Side-chain substitutions in a nanobody against a transcriptional antiterminator

The target, a Chitinibacteraceae transcriptional antiterminator or possibly one domain of it: MTDYSPISCELHDYLEIACMHRYPLLVERREAPDCLGVALDVFGRHGGEYLRLSTRDGVLDVRLDNLVAITPTEEQARFGRVEYRI

The starting nanobody: QVQLVESGGGSVQAGGSLRLSCAASGNTSGINEMGWFRQAPGKEREGVAALNTLVDSTYYADSVKGRFTVSLDNAKNTVYLQMNSLKPEDTALYYCAAEHVEYDRSRRGLKFKDYWGQGTQVTVSA

Computed backbone of the complex, before any changes:
């Protein structure tokens, strides 16, 4: 099919919540440095699903199978660190 | 590792203006906040101004509100402090600071680590 393996519905829901609230996130990634970004959107594209972030260096799209974890950095966020990976 | 290099300090007469610059390098993608502290002789170091790197959130000490402006140029990884209407009381060593965030697995929480520049002197004569 594709190189991408879908994540669970529960884990997908956390991304939707982050986008709804525009949370700033610490994003841990497979084989890339951690980054900070505001959650903008979760969307499908040819080859997988992506989390769109507004970072200091511009818009960054992270394929969801490359997420290790997300952690909102604001005190009153509705969830803490969520592990996505493996 | 984040390195911070300040510039723009100097001497001015009261009522004058100065602009401080602080260039960040290294692992800058984890920088959550940047800002300025100052320490005058015989006084404790105090926060002057800071901003969040991602959301519209700024802080100013009451003593500088309306006179100082903090801003960030993300393309240059540089935070600025525009200081207008300077007073002799603003005389101090000004430090750039950056707050870096990472996940601390041993504590199972976010770890915030501060990085500091070496400081740049601002002297305001009457």
């Amino acid at each position: 099919m594709t190189d991408y393996s879908p994540i669970s519905c529960e884990l997908h829901d956390y991304l939707e919540i982050a986008c709804m609230h525009r949370y700033p996130l610490l994003v841990e990634r497979r084989e890339a440095p951690d980054c900070l970004g505001v959650a903008l959107d979760v969307f499908g594209r040819h080859g997988g699903e992506y989390l769109r972030l507004s970072t200091r260096d511009g818009v960054l799209d992270v394929r969801l199978d490359n997420l290790v974890a997300i952690t909102p950095t604001e005190e009153q966020a509705r969830f803490g660190r969520v592990e996505y990976r493996i | 590792q984040v390195q911070l290099v300040e510039s723009g300090g100097g001497s001015v007469q009261a009522g004058g203006s100065l602009r401080l610059s602080c260039a960040a390098s290294g692992n800058t993608s984890g920088i959550n906040e940047m800002g300025w502290f100052r320490q005058a002789p015989g006084k404790e170091r105090e926060g002057v101004a800071a901003l969040n790197t991602l959301v519209d959130s700024t802080y100013y000490a009451d003593s500088v509100k309306g006179r100082f402006t903090v801003s960030l140029d993300n393309a240059k990884n540089t935070v600025y402090l525009q200081m207008n209407s300077l007073k002799p009381e603003d005389t101090a060593l000004y430090y750039c600071a950056a707050e870096h965030v990472e996940y601390d697995r041993s504590r199972r929480g976010l770890k915030f680590k501060d990085y500091w520049g070496q400081g740049t002197q601002v002297t305001v004569s009457a």

Numbering is sequential along each chain, with no antibody scheme. All structures and binding changes here are computational predictions rather than observations.

The site spans several target strands and their neighboring loops. The binder's Leu54 (CDR2) and Val101 (CDR3) meet the target around Leu36, to which binder Ser29 (CDR1) makes a backbone hydrogen bond. Target Arg56 lies against binder Thr53 and hydrogen-bonds to the Thr28 backbone and framework Asn74 and Asn77. The binder's Tyr103, Arg105 and Leu110 (CDR3) face the target's Glu28, Thr71, Thr73 and Arg81. Substitutions always refer to the binder, and the starting design is the first lead.

1. If G30A, Y103E and R105D are introduced, the target is predicted to find a far looser partner. Binder Arg105 forms a salt bridge with target Glu28, so aspartate would replace attraction with repulsion, while Tyr103 gives up its ring against target Arg81. The variant has no reliable pose, so these explanations are inferences.

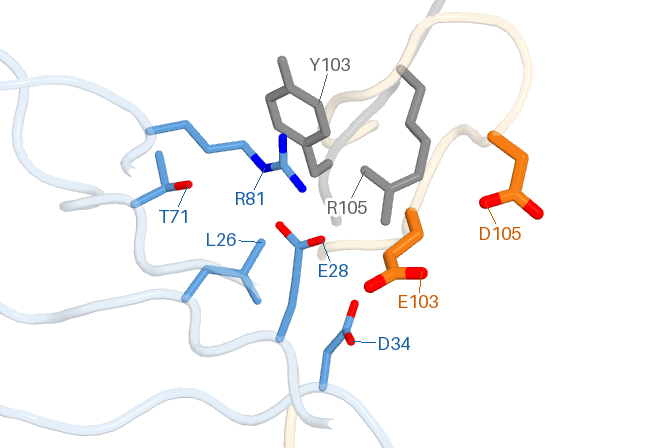
Y103E and R105D laid onto the earlier pose near target Glu28 and Arg81, with old side chains gray, new ones orange and target residues blue. Dashes in these pictures mark polar contacts in a single prediction; the discussion ignores those that don't recur across predictions.

2. The computed binding call for T28R, L54F and Y103F is a large loss. Binder Leu54 rests on target Leu36, Gly37, Val38 and Thr55, where a rigid ring may fit poorly. Without a dependable model of the complex, that effect cannot be separated from the others.

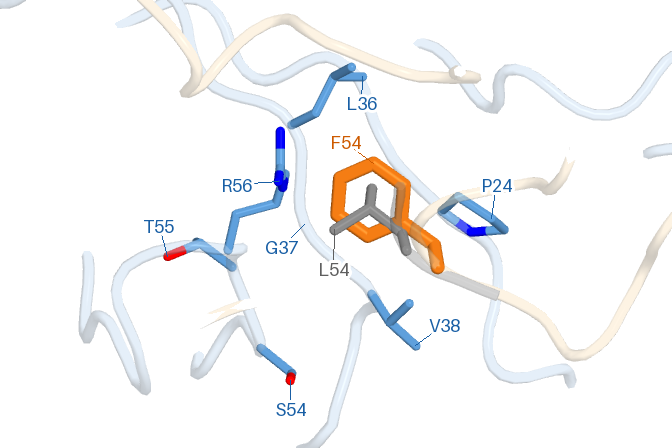
L54F beside target Leu36, Gly37, Val38 and Thr55.

3. With M34W, V101Y and Y103D included, the binder is expected to fall far short of the current lead. No convincing pose emerges. Tyrosine may be too bulky where binder Val101 meets target Leu36, and tryptophan could disturb the nanobody's own packing, since Met34 hardly reaches the target.

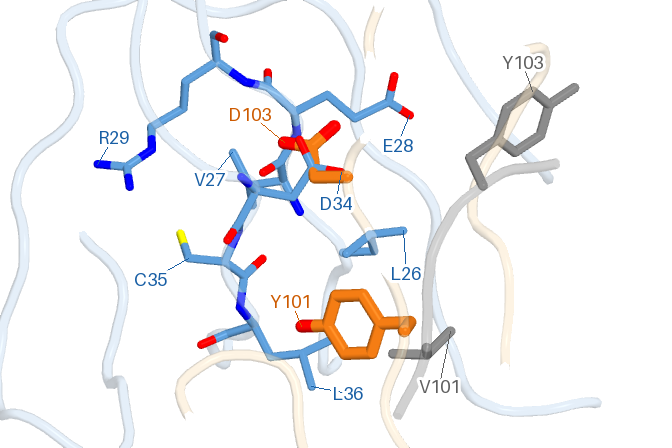
V101Y and Y103D laid onto the earlier pose near target Leu26, Glu28 and Leu36.

4. Given S29N, Y103S and R105S, the target should meet a much looser partner, according to the prediction. The binder's placement is uncertain. Two short serines probably cannot replace the ring against target Arg81 or the charge paired with target Glu28.

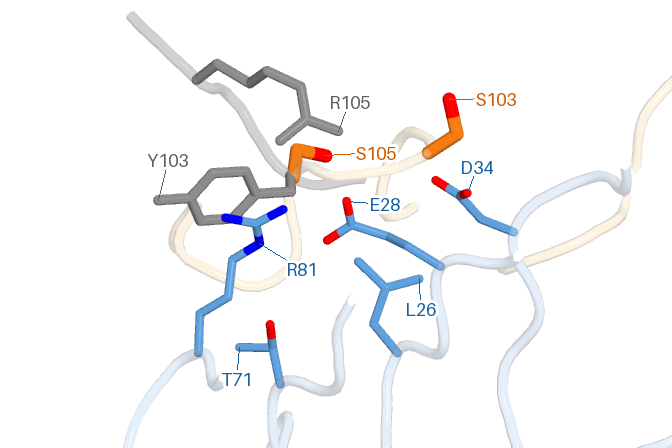
R105S and Y103S laid onto the earlier pose near target Glu28 and Arg81.

5. For S29T, T53Y and R105Q, the predicted call is a loss, again without a trustworthy pose. Threonine adds a branch where binder Ser29 hydrogen-bonds to the target's Asp34 backbone. Tyrosine may crowd target Arg56, and glutamine cannot form a salt bridge with target Glu28.

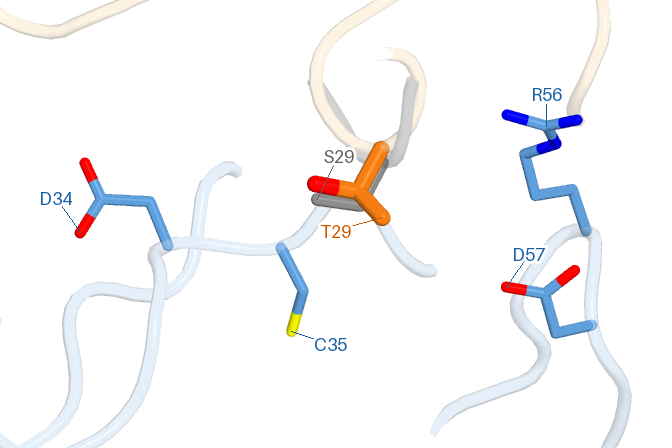
S29T near target Asp34, Cys35 and Arg56.

6. As long as it carries N32I, L110I and F112L, the binder is predicted to trail the current lead by far. Of the original residues, only Leu110 makes substantial target contact, at Thr71 and Thr73. Isoleucine branches closer to the backbone and may fit differently, but no reliable pose is available to test this.

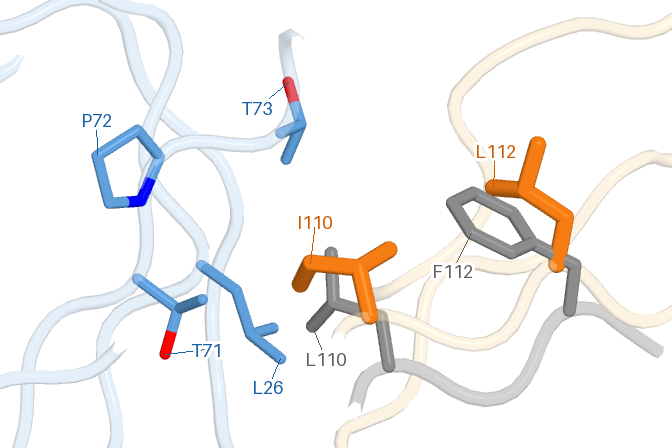
L110I and F112L near target Thr71, Pro72 and Thr73.

7. If T28S, L54P and L110Q go in, the modelled partnership is far looser. No pose is well supported. Two contacting leucines go at once: proline may distort CDR2, and glutamine offers a polar amide to the target's Thr71 and Thr73.

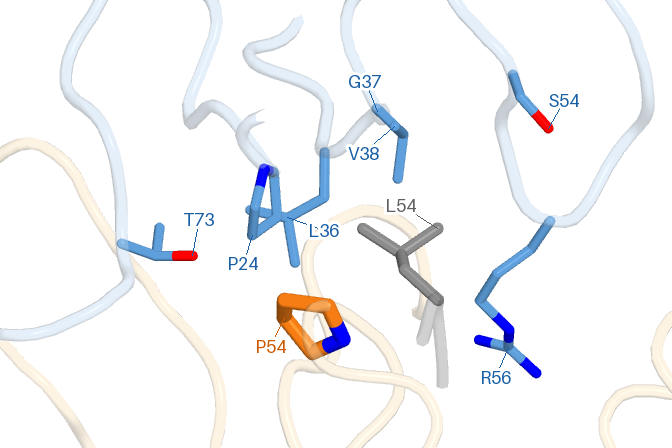
L54P laid onto the earlier pose near target Leu36, Gly37 and Val38.

8. The call on V55I, Y103Q and L110H is a large predicted loss, with the docking unresolved. Binder Val55 only grazes target Val38, so the likelier cost is in CDR3, where more polar side chains replace those against target Arg81, Thr71 and Thr73.

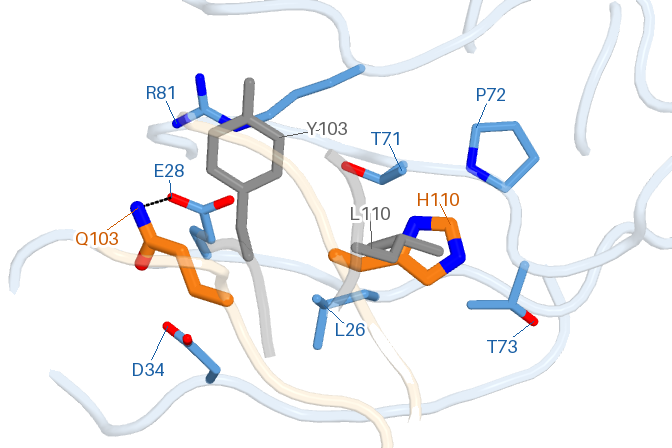
L110H and Y103Q near target Thr71, Thr73 and Arg81.

9. With S29R, I31A and L110T, the binder is computed to lag far behind the current lead. The model finds no dependable arrangement. Arginine may crowd CDR1 near the target's Asp34 backbone, while threonine may be too short to cover target Thr71 and Thr73.

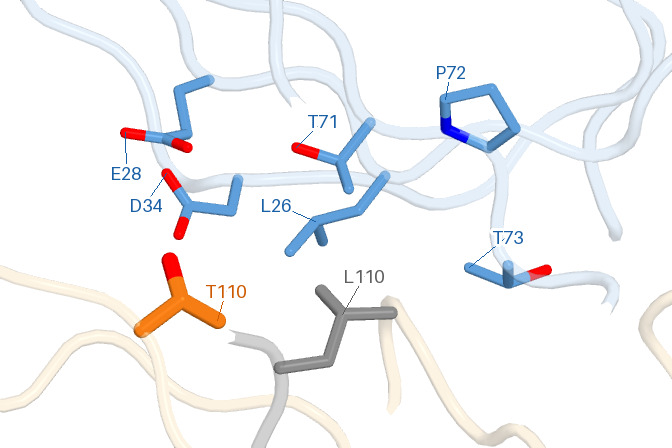
L110T laid onto the earlier pose near target Thr71, Pro72 and Thr73.

10. If G30L, V55L and Y103W are engineered in, the target is predicted to find a far tighter partner. Binder Gly30 only brushed target Leu36, whereas Leu30 lies against target Asp34 and Cys35. Binder Trp103 keeps the contact with target Arg81 and also reaches Thr71, while Leu55, like the valine, just skims target Val38.

The added packing plausibly outweighs two lost interactions, binder Ser29's backbone hydrogen bond to target Leu36 and binder Arg105's salt bridge to target Glu28. No substitution can be credited alone, and all three carry forward as the current lead.

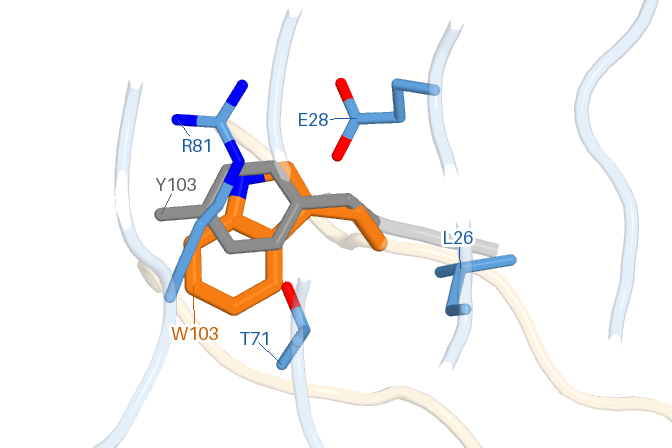
Y103W among target Leu26, Glu28, Thr71 and Arg81.

11. The predicted binding call for I31L, L54T and L55F is a loss. Position 31 stays marginal, and binder Phe55 gains contact with target Pro24 and Val38. However, binder Thr54 keeps only target Leu36, giving up Gly37 and Thr55, and binder Thr53 leaves target Arg56. The gain at the edge apparently does not repay these losses.

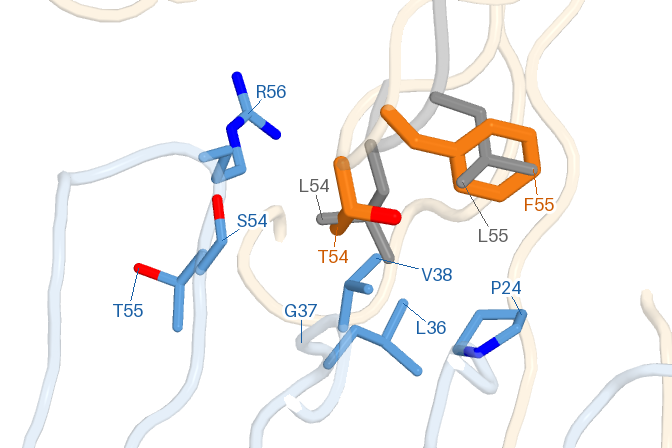
L54T and L55F near target Pro24, Leu36, Gly37, Val38 and Thr55.

12. While I31D, L110F and F112Q are present, the binder is expected to underperform the current lead badly. Its position is undetermined. The ring may not suit the leucine's place on target Thr71 and Thr73, and binder Ile31 and Phe112, though peripheral, may support their own loops.

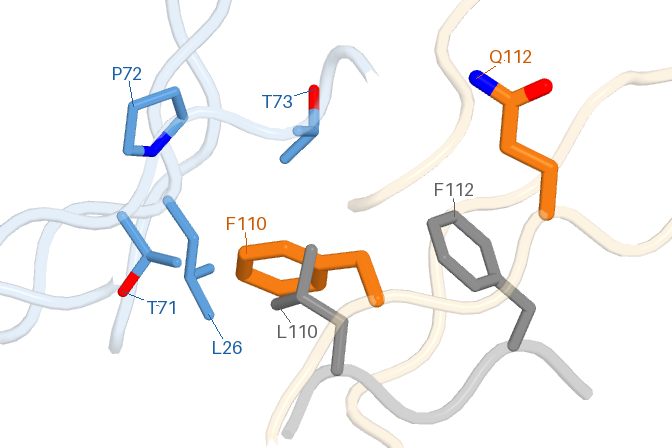
L110F and F112Q near target Thr71, Pro72 and Thr73.

13. Introducing L30H, L54G and L110F gives the target a far looser partner in the model, with no credible pose. All three leucines contact the target in the current lead. Glycine leaves no side chain to cover target Leu36, Gly37 and Thr55, a plausible cost.

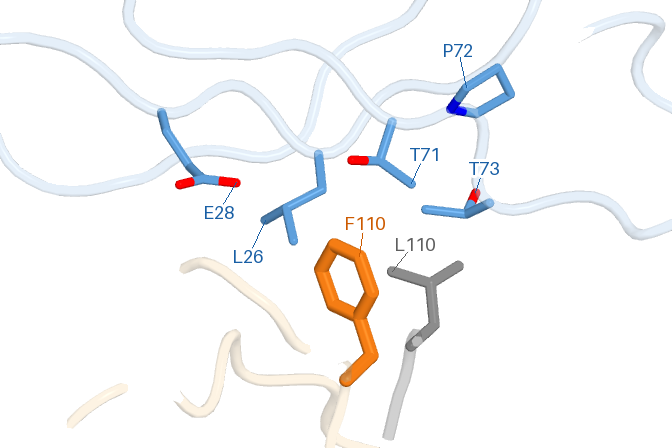
L110F laid onto the earlier pose near target Thr71, Pro72 and Thr73.

14. For S29G, L54N and L110Y, the computed call is a large loss. Asparagine is near leucine in size, but its amide probably suits the nonpolar surface at target Leu36 poorly. Binder position 110 again receives a ring, and the uncertain pose leaves the cause open.

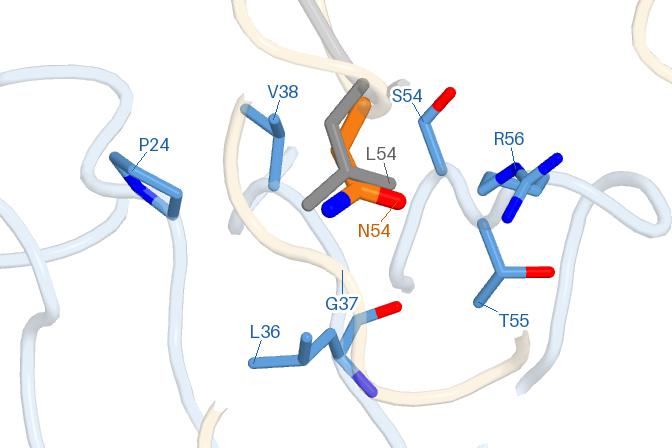
L54N beside target Leu36, Gly37 and Thr55.

15. As long as L30N, T53I and L110D are included, predicted binding falls far below that of the current lead. No reliable complex emerges. Asparagine may weaken packing at target Asp34 and Cys35, isoleucine removes a hydroxyl near target Arg56, and aspartate would be costly to bury against target Thr71 and Thr73.

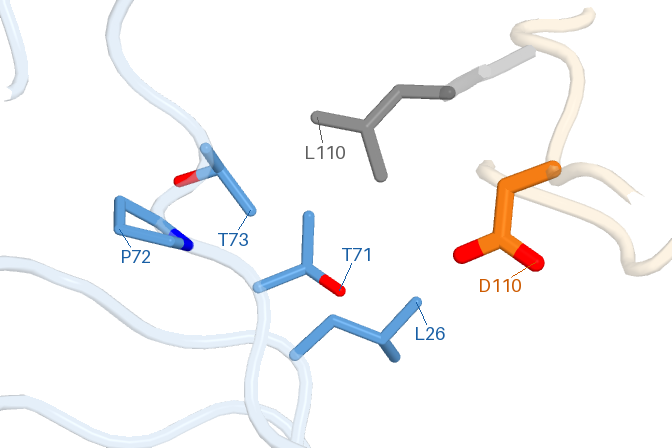
L110D laid onto the earlier pose near target Thr71 and Thr73.

16. If S29A, N32L and E102S are added, the target is predicted to find a tighter partner. Binder Asn32 only grazed target Leu36 and Thr73, whereas Leu32 settles against Leu36. Binder Ala29 and Ser102 remain marginal, near target Leu36 and Leu26 respectively. The leucine pairing is the likeliest explanation, though it is not tested alone. All three carry forward into the current lead.

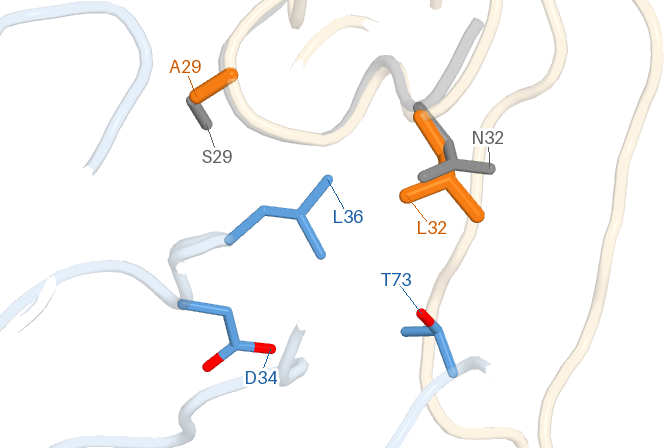
N32L and S29A near target Asp34, Leu36 and Thr73.

17. The binding call for L32R, L54W and L55Y is a large predicted loss. Binder Arg32 trades packing against target Leu36 for a hydrogen bond to the target's Thr73 backbone. Binder Trp54 keeps target Leu36 and reaches Pro24 and Val38 but leaves Gly37 and Thr55. Binder Tyr55 retains target Pro24 and hydrogen-bonds to target Glu74. The new bonds seem unable to replace the original nonpolar fit.

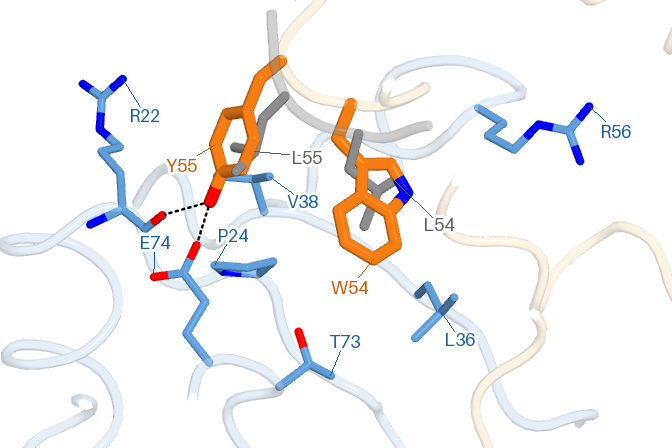
L54W and L55Y near target Pro24, Leu36, Val38 and Glu74.

The best design overall is variant 16, which carries S29A, G30L, N32L, V55L, E102S and Y103W: QVQLVESGGGSVQAGGSLRLSCAASGNTALILEMGWFRQAPGKEREGVAALNTLLDSTYYADSVKGRFTVSLDNAKNTVYLQMNSLKPEDTALYYCAAEHVSWDRSRRGLKFKDYWGQGTQVTVSA

It is predicted to bind far better than the start, with moderate confidence in the modelled interface. In that model, binder Leu55 rests on target Pro24, and the salt bridge from binder Arg105 to target Glu28 is present again.

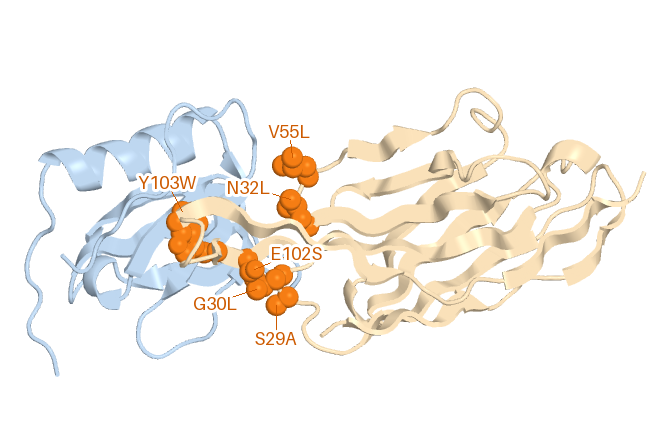
The final complex, with the target pale blue, the binder pale orange and side chains that differ from the start as orange spheres.

The predictions favor a binder that covers target Leu36 with aliphatic side chains, namely Leu32, Leu54 and Val101. They also favor binder Leu30 against target Asp34 and Cys35, a broad tryptophan at 103 against target Thr71 and Arg81, and Leu110 across target Thr71 and Thr73. The best design keeps binder Arg105 opposite target Glu28, and surrounds target Arg56 with the binder's Thr53, Thr28 backbone, Asn74 and Asn77.

The predictions disfavor replacing binder Leu54 or Leu110, whether with smaller, polar or aromatic residues. Variants that lose Arg105, enlarge Thr53 or put a small or polar residue at 103 also fare worse, as does the one that gains hydrogen bonds while giving up leucine packing. Because substitutions always come in groups, each positional preference remains an inference.